# Fitting an antibody to a regulator of ribonuclease activity B domain

The surface this antibody covers combines a largely hydrophobic helical patch with a neighbouring loop rich in charged residues. It belongs to a regulator of ribonuclease activity B domain-containing protein from Paracoccaceae. All structures and binding effects here come from computation, not experiment.

Target sequence: MDLKQQKAETEQVFREIQSMESLPEKACINFQFVTDEPKADWDGFTEAAEAAGYTVEWYEADDEDDEDCLEITTGPVVLTFENLWAEEEKLTLMAAIYGFIADGWGFFEEE

Starting antibody Fv: VH: QVQLVQSGAEVKKPGASVKVSCKASGYDLTLYMLHWVRQAPGQGLEWMGYIIALFDVTKYNEKFKGKATMTSDTSASTAYMELSSLRSDDTAVYYCARNAQPLGPFGYWGQGTTVTVSS VL: DIVMTQSPSTLSASVGDRVTITCKASQSILNFVAWYQQKPGKAPKLLISDANTLQSGVPSRFSGSGSGTEFTLTISSLQPDDFATYFCQQQYHTTTTFGQGTKLEIK

Structure prediction before any mutation:
Amino acid sequence: MDLKQQKAETEQVFREIQSMESLPEKACINFQFVTDEPKADWDGFTEAAEAAGYTVEWYEADDEDDEDCLEITTGPVVLTFENLWAEEEKLTLMAAIYGFIADGWGFFEEE
Amino acid sequence: QVQLVQSGAEVKKPGASVKVSCKASGYDLTLYMLHWVRQAPGQGLEWMGYIIALFDVTKYNEKFKGKATMTSDTSASTAYMELSSLRSDDTAVYYCARNAQPLGPFGYWGQGTTVTVSS
Amino acid sequence: DIVMTQSPSTLSASVGDRVTITCKASQSILNFVAWYQQKPGKAPKLLISDANTLQSGVPSRFSGSGSGTEFTLTISSLQPDDFATYFCQQQYHTTTTFGQGTKLEIK
Repeated sequence: MDLKQQKAETEQVFREIQSMESLPEKACINFQFVTDEPKADWDGFTEAAEAAGYTVEWYEADDEDDEDCLEITTGPVVLTFENLWAEEEKLTLMAAIYGFIADGWGFFEEE
Repeated sequence: QVQLVQSGAEVKKPGASVKVSCKASGYDLTLYMLHWVRQAPGQGLEWMGYIIALFDVTKYNEKFKGKATMTSDTSASTAYMELSSLRSDDTAVYYCARNAQPLGPFGYWGQGTTVTVSS
Repeated sequence: DIVMTQSPSTLSASVGDRVTITCKASQSILNFVAWYQQKPGKAPKLLISDANTLQSGVPSRFSGSGSGTEFTLTISSLQPDDFATYFCQQQYHTTTTFGQGTKLEIK
């Protein structure tokens, strides 16, 4: 796990989006986590994330080239790179304890 | 070197509480599960639960919910396990342990803390 | 919860003997078994992970095997230092469990 590289990549993507679109002031941020570790603890990671106040959904792969993933969604936050990275860093470290790796993020406005 | 050093033996009366400490050195306590394991006299090992200090997340073996409370002080690199409403059958050696690697077996153990509950 | 049942509970043997300890799981746990050695007054020491992976510094006379529901720990030629209690542990579920232990005694 290389958090410096991950942070730099997330910042680059965020700034590109920011330059191309009007971002909402607040958004819910969703993060995807995947694993190829047979011991990965899907239930443990789910329980820990839910206890920490996140919403967790489990997605099965649609085809042979996709991976099953855990999607973890924040409540509404002020959408800045600093807040995005704060959430991403926390969840990336938690995921590693349970055998998962970060696989992307997105955001959406609360309806 | 990873080390887990526990607090000393305790003798308590029924109804009291006890708080056992486990001081970690040689690694960052916040980045690993820290487990607690009980061993009653002449008996086997019994997993009690874990704490992840980074998020203050705990998971308990159902048998010990309401009996045990696991906490941590990250600035002191120390985990704690408190047992409440002690009974004589809480007499045991209590160990803290850390996974050798994430999801791995327990590669590092504290020396154990003997708790004796007698009237 | 996954129950780990060890047999025998006590084993008497002599230096030089080949000994085998068995652990049975109440359901399939793939190869997610660890073995520990514990001497009186000491914390357990990890010997084997993932059913058959010997830990660094553990003598080669120790070996593990098995998958699914049945696992064994074997000591090929028993040494005086090997008289201890041995535990298996499943790591398939987050609620990890240990076998009840096997005490290996000098005959």

Numbering runs sequentially along each chain. Antibody residues are marked VH or VL, and unmarked residues are the target's.

Initially, VH Met33, VH Tyr50 and VH Ile52 gather around Tyr98, while VH Phe55 rests against Lys90 and Met94. VH Leu103 and VL Phe32 meet the target loop at Lys39, which forms a salt bridge with VL Asp50.

## 1. What does VL N31I do in CDR-L1?

It comes out ahead in the prediction and becomes the current lead. Neither asparagine nor isoleucine steadily touches the target, so the effect is presumably indirect. Elsewhere, VH Leu103 gains a backbone hydrogen bond to Lys39, while the VL Asp50 salt bridge and the packing of VH Pro102 against Ile97 are lost.

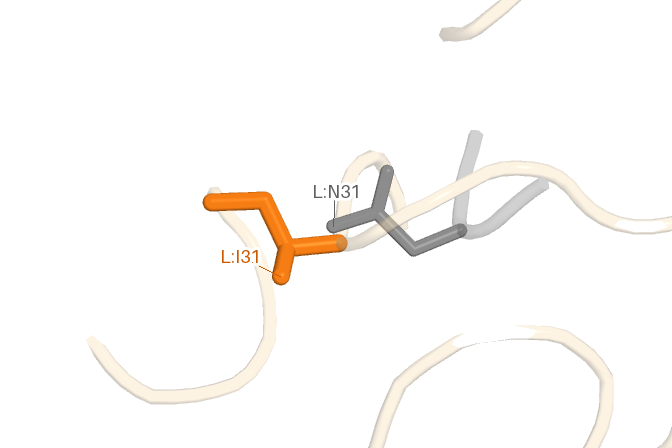
VL N31I has no target residue near enough to draw, and close-ups show old side chains in gray, new ones in orange and target residues in blue. Here and below, any dashes link polar atoms that lie close in one sampled model; some don't hold up in repeat predictions, and the text doesn't count them.

## 2. How does CDR-H3 respond to VH L103E?

The design ranks far worse than the current lead. Leucine lies against Lys39 and Tyr98, whereas glutamate yields no reliable model of the complex. Partly burying a carboxylate may cost more than the nearby lysine can repay.

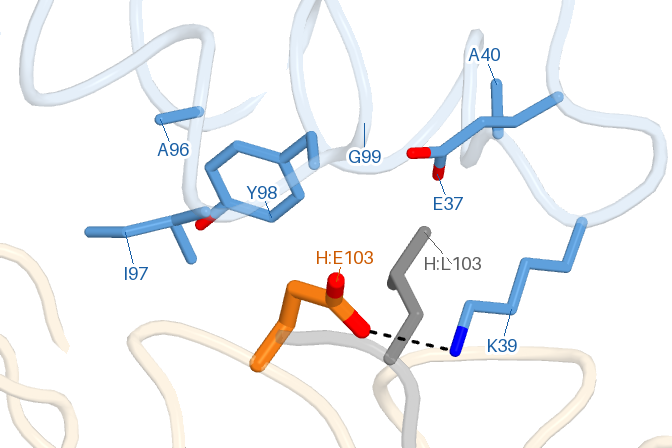
VH L103E is shown with target Glu37, Lys39 and Tyr98.

## 3. What comes of VH N99E, VL F32Y and VL Q91Y?

The modelled interaction gets weaker. VL Tyr91 meets Lys39 more fully than glutamine does, but VL Tyr32 keeps only Lys39 and loses the phenylalanine's contact with Pro38. VH position 99, in CDR-H3, has no consistent contact either way. This design alone cannot assign the blame.

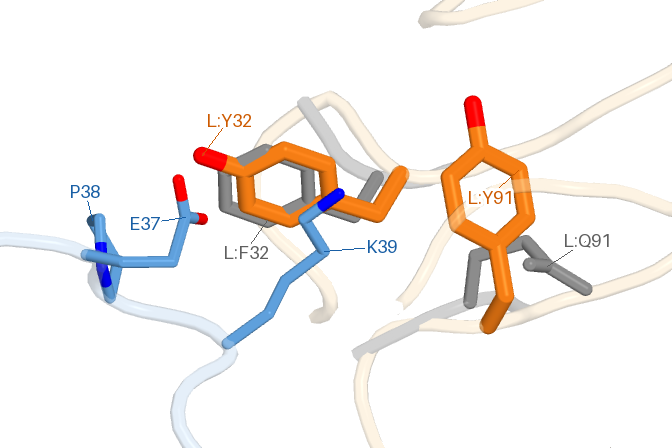
VL F32Y and VL Q91Y appear beside target Glu37, Pro38 and Lys39.

## 4. How do VH L31M, VH Y50W, VH G104D and VL Q91R fare?

They come out far behind in the prediction, with no dependable binding arrangement. In the current lead, VH Leu31 touches Leu93 and VH Tyr50 hydrogen-bonds to Tyr98. Tryptophan lacks tyrosine's hydroxyl, and the new charges replace residues that graze Lys39, so several causes are plausible.

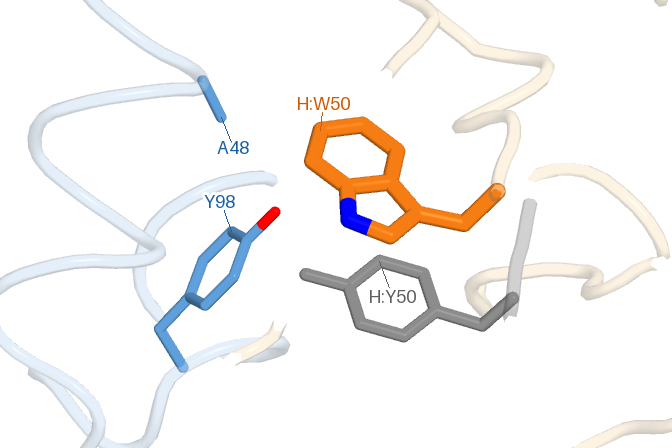
VH Y50W is drawn with target Ala48 and Tyr98.

## 5. What about an isomer, VH L103I?

This substitution is predicted to impair binding. Isoleucine still meets Lys39 and Tyr98 and adds Gly99, and the VL Asp50 salt bridge returns, but the backbone hydrogen bond to Lys39 disappears. Branching closer to the backbone may suit this loop less well, suggesting that shape matters alongside hydrophobicity.

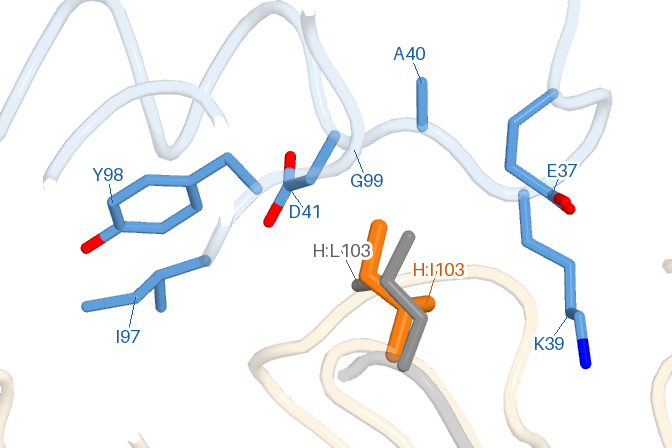
VH L103I is shown with target Lys39, Tyr98 and Gly99.

## 6. What follows from VH F55I in CDR-H2?

The modelled interaction gets much weaker. Phenylalanine spans Lys90, Leu93 and Met94, while isoleucine reaches only Met94. A broad ring probably covers this helical face in a way that a shorter, branched side chain cannot.

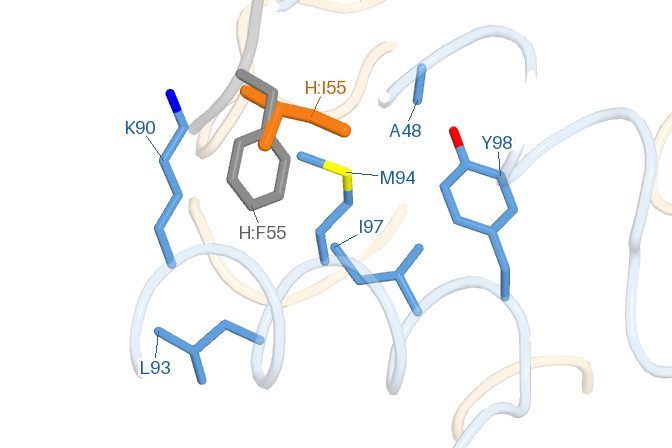
VH F55I appears with target Lys90, Leu93 and Met94.

## 7. How do VL F32Y, VL Q91Y and VL T95P combine?

The predicted effect is positive, and all three join the current lead. VL Tyr32 keeps the ring's contacts with Pro38 and Lys39 and adds a hydrogen bond to Glu37, something phenylalanine's side chain cannot offer. In CDR-L3, VL Tyr91 settles against Lys39, while VL position 95 still makes no lasting contact.

Elsewhere, VL Tyr92 gains Lys39, VL Thr94 leaves Asp41, and VH Leu103 trades its backbone hydrogen bond for contact with Ala40. Proline may reshape CDR-L3, but no single substitution can take the credit.

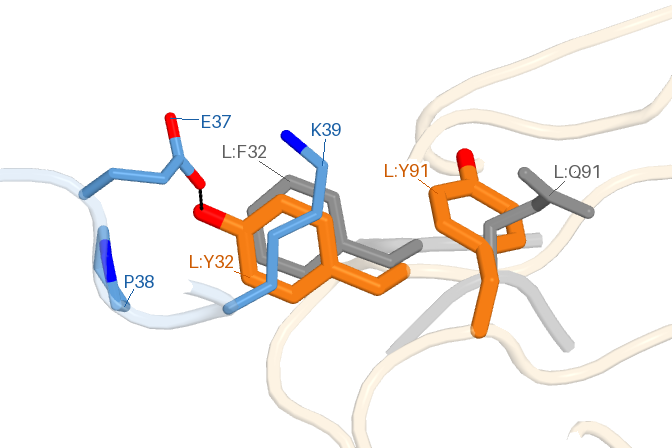
VL F32Y and VL Q91Y are drawn with target Glu37, Pro38 and Lys39.

## 8. What does VH N99E do alone?

It ranks worse than the current lead. Neither side chain steadily engages the target, so contacts do not explain the result. The charge may unsettle CDR-H3, and could also have held back design 3.

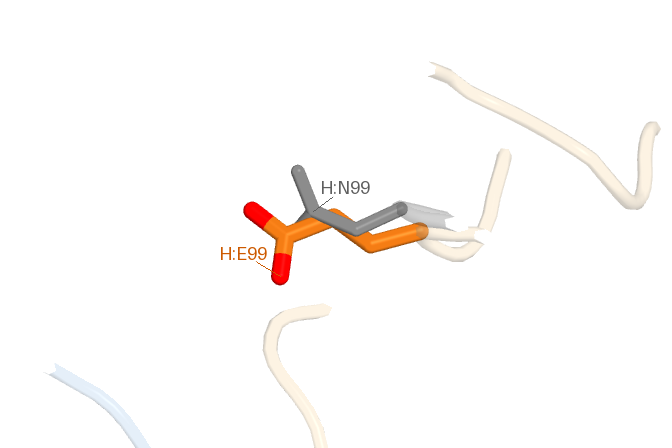
VH N99E is shown with no target residue close enough to draw.

## 9. Where do VH L31Y, VH F55I, VH P102L and VL L30I land?

They land far behind in the prediction, and the antibody cannot be placed reliably. Three of the replaced residues only brush the target, whereas VH Phe55 covers the helix around Met94. Losing that ring is a likely contributor, given design 6.

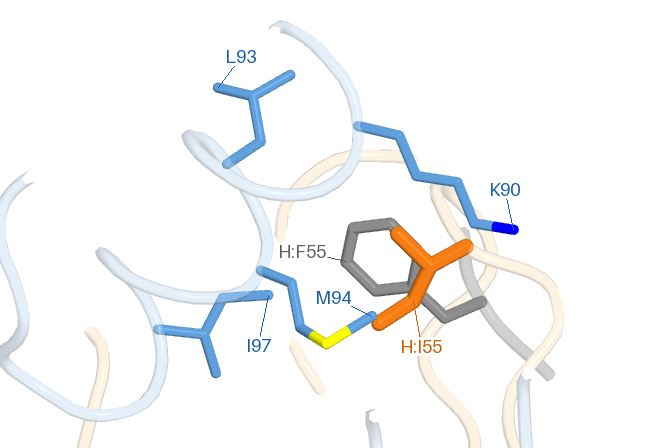
VH F55I is shown with target Lys90, Leu93, Met94 and Ile97.

## 10. How does VH M33K affect CDR-H1?

The predicted effect is negative. Lysine touches Ile97 and Tyr98 as methionine does, but probably pays for bringing a charge to a hydrophobic patch. VH Leu31 regains Leu93, while VH Leu103 loses Ala40 and VL Tyr32 loses its bond to Glu37.

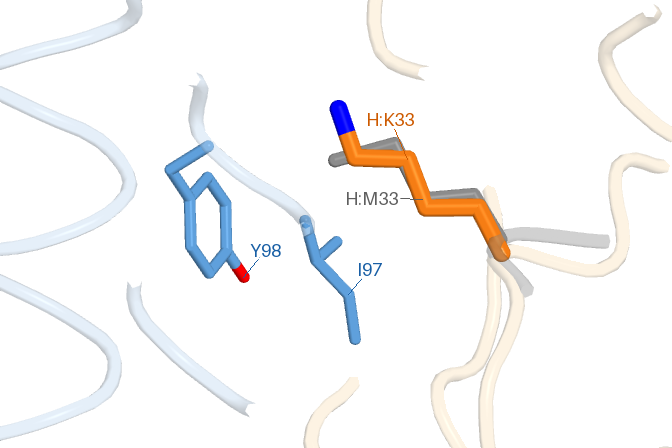
VH M33K appears beside target Ile97 and Tyr98.

## 11. What happens with VH F55M, VH P102D, VH L103M and VL Y91Q?

Together they are predicted to impair binding sharply. VH Met55 keeps Lys90 and Met94 but exchanges Leu93 for target Tyr54, and VL Gln91 only skims Lys39. VH Asp102 presses against nonpolar Ala96, while VH Met103 loses Ala40. A restored backbone hydrogen bond and salt bridge to Lys39 apparently cannot compensate, though the individual effects remain entangled.

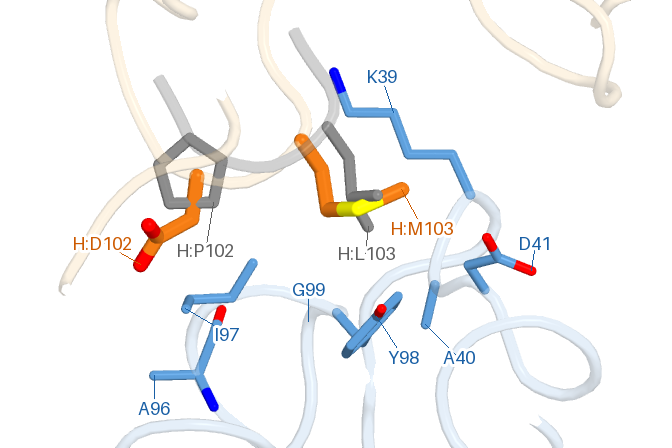
VH L103M and VH P102D are drawn with target Lys39, Ala96 and Tyr98.

## 12. What do VH L31V, VL L30I, VL Y91D and VL Y92H change?

The modelled interaction becomes far weaker. VL Asp91 and VL Asp50 both form salt bridges with Lys39, but VL His92 loses the tyrosine's hold on Pro38 and Lys39, and the VL Tyr32 bond to Glu37 goes. The other two substitutions involve only glancing contacts. Packing around Lys39 may be worth more than pairing its charge.

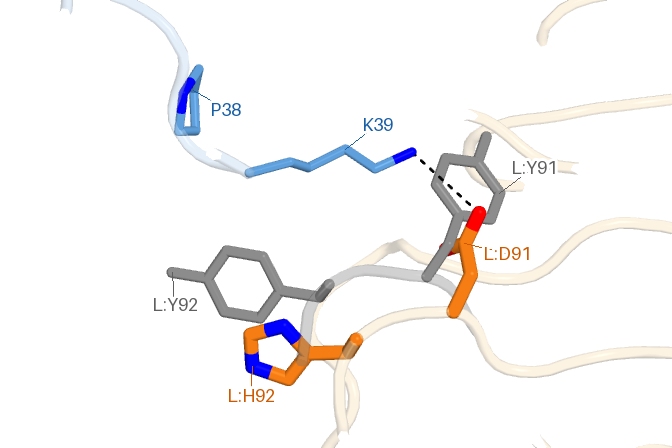
VL Y92H and VL Y91D appear with target Pro38 and Lys39.

## 13. How do VH Y50K, VH L103Y and VL L30T compare?

They rank far worse than the current lead and give no trustworthy complex. Two partners of Tyr98 change at once: VH Tyr50 becomes charged and VH Leu103 becomes bulkier. Either seems a likelier cause than replacing VL Leu30, which merely grazes Pro38.

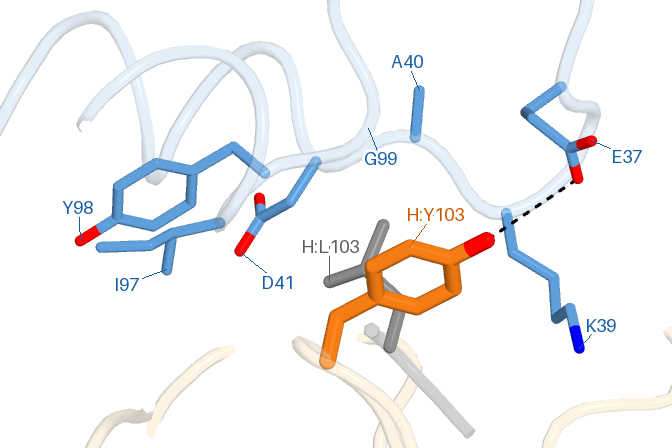
VH L103Y is shown with target Lys39, Ala40 and Tyr98.

## 14. What results from VH L54H, VH A100L, VL L30S and VL Y92I?

The set is predicted to improve binding and is carried into the current lead. VH His54 gives up Leu93, VL Ser30 and VL Ile92 let go of Pro38, and VH position 100 remains without steady contact. VL Ile92 keeps Lys39, but VH Leu103 loses Ala40 and VL Tyr32 its hydrogen bond to Glu37. These losses leave the gain unexplained.

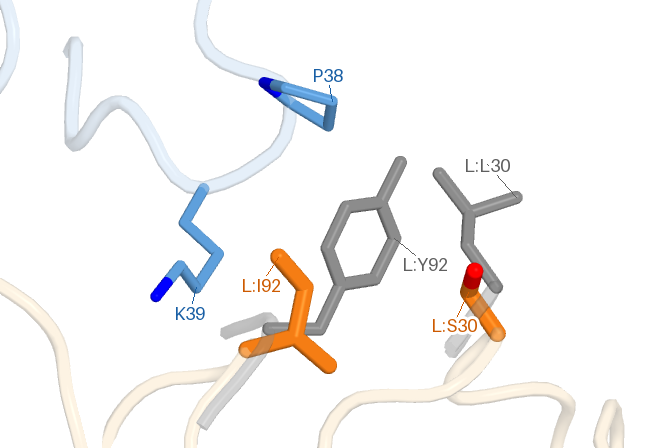
VL Y92I and VL L30S are drawn with target Pro38 and Lys39.

## 15. What is the effect of VH L31W, VH Y50N, VH L103T and VL Y32A?

The predicted effect is strongly negative, with no convincing bound structure. Smaller side chains replace VH Tyr50, VH Leu103 and VL Tyr32, which between them engage Tyr98, Lys39 and Pro38. Reduced coverage is a plausible cause, though the bulky tryptophan near Ile97 may contribute.

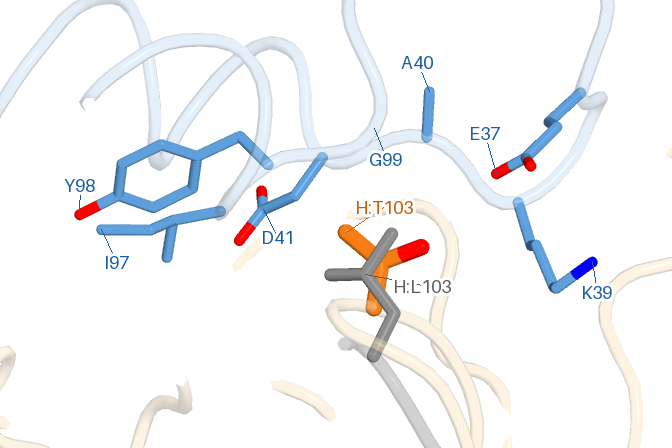
VH L103T appears with target Lys39, Ile97 and Tyr98.

## What does this target want from a binder?

Design 14 is the best overall, ranking far better than the start with a confidently predicted interface. It carries L54H and A100L in VH, and L30S, N31I, F32Y, Q91Y, Y92I and T95P in VL.

Final antibody Fv: VH: QVQLVQSGAEVKKPGASVKVSCKASGYDLTLYMLHWVRQAPGQGLEWMGYIIAHFDVTKYNEKFKGKATMTSDTSASTAYMELSSLRSDDTAVYYCARNLQPLGPFGYWGQGTTVTVSS VL: DIVMTQSPSTLSASVGDRVTITCKASQSISIYVAWYQQKPGKAPKLLISDANTLQSGVPSRFSGSGSGTEFTLTISSLQPDDFATYFCQQYIHTPTTFGQGTKLEIK

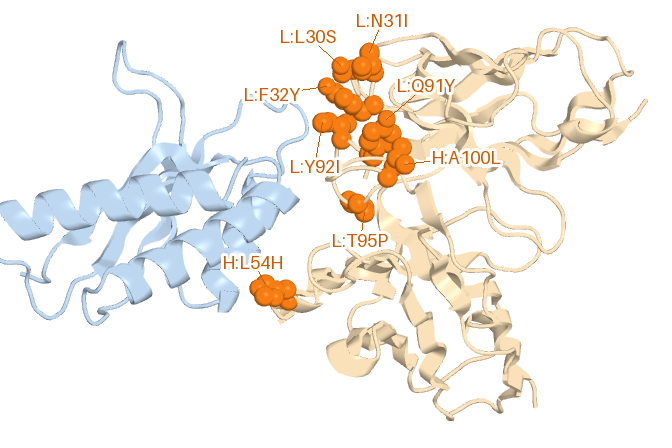
The final complex shows the target in pale blue, the binder in pale orange and side chains that differ from the start as orange spheres.

On the helical patch, the predictions favor an aromatic ring at VH position 55, spanning Lys90, Leu93, Met94 and Ile97, and methionine over lysine at VH position 33. Every lead also keeps VH Ile52 against Ile97 and Tyr98, VH Tyr50 hydrogen-bonded to Tyr98, VH Val57 on Ala48 and VH Lys59 paired with Glu47, though none is tested alone.

At the loop, they favor leucine at VH position 103, bridging Lys39 and Tyr98, and uncharged bulk around Lys39 from VL Tyr32, VL Tyr91 and VL Ile92. They disfavor charges at VH positions 33, 99 and 103, and isoleucine at VH positions 55 and 103. Added salt bridges to Lys39 appear only in designs that fall behind, so a close fit around that lysine looks like the better aim.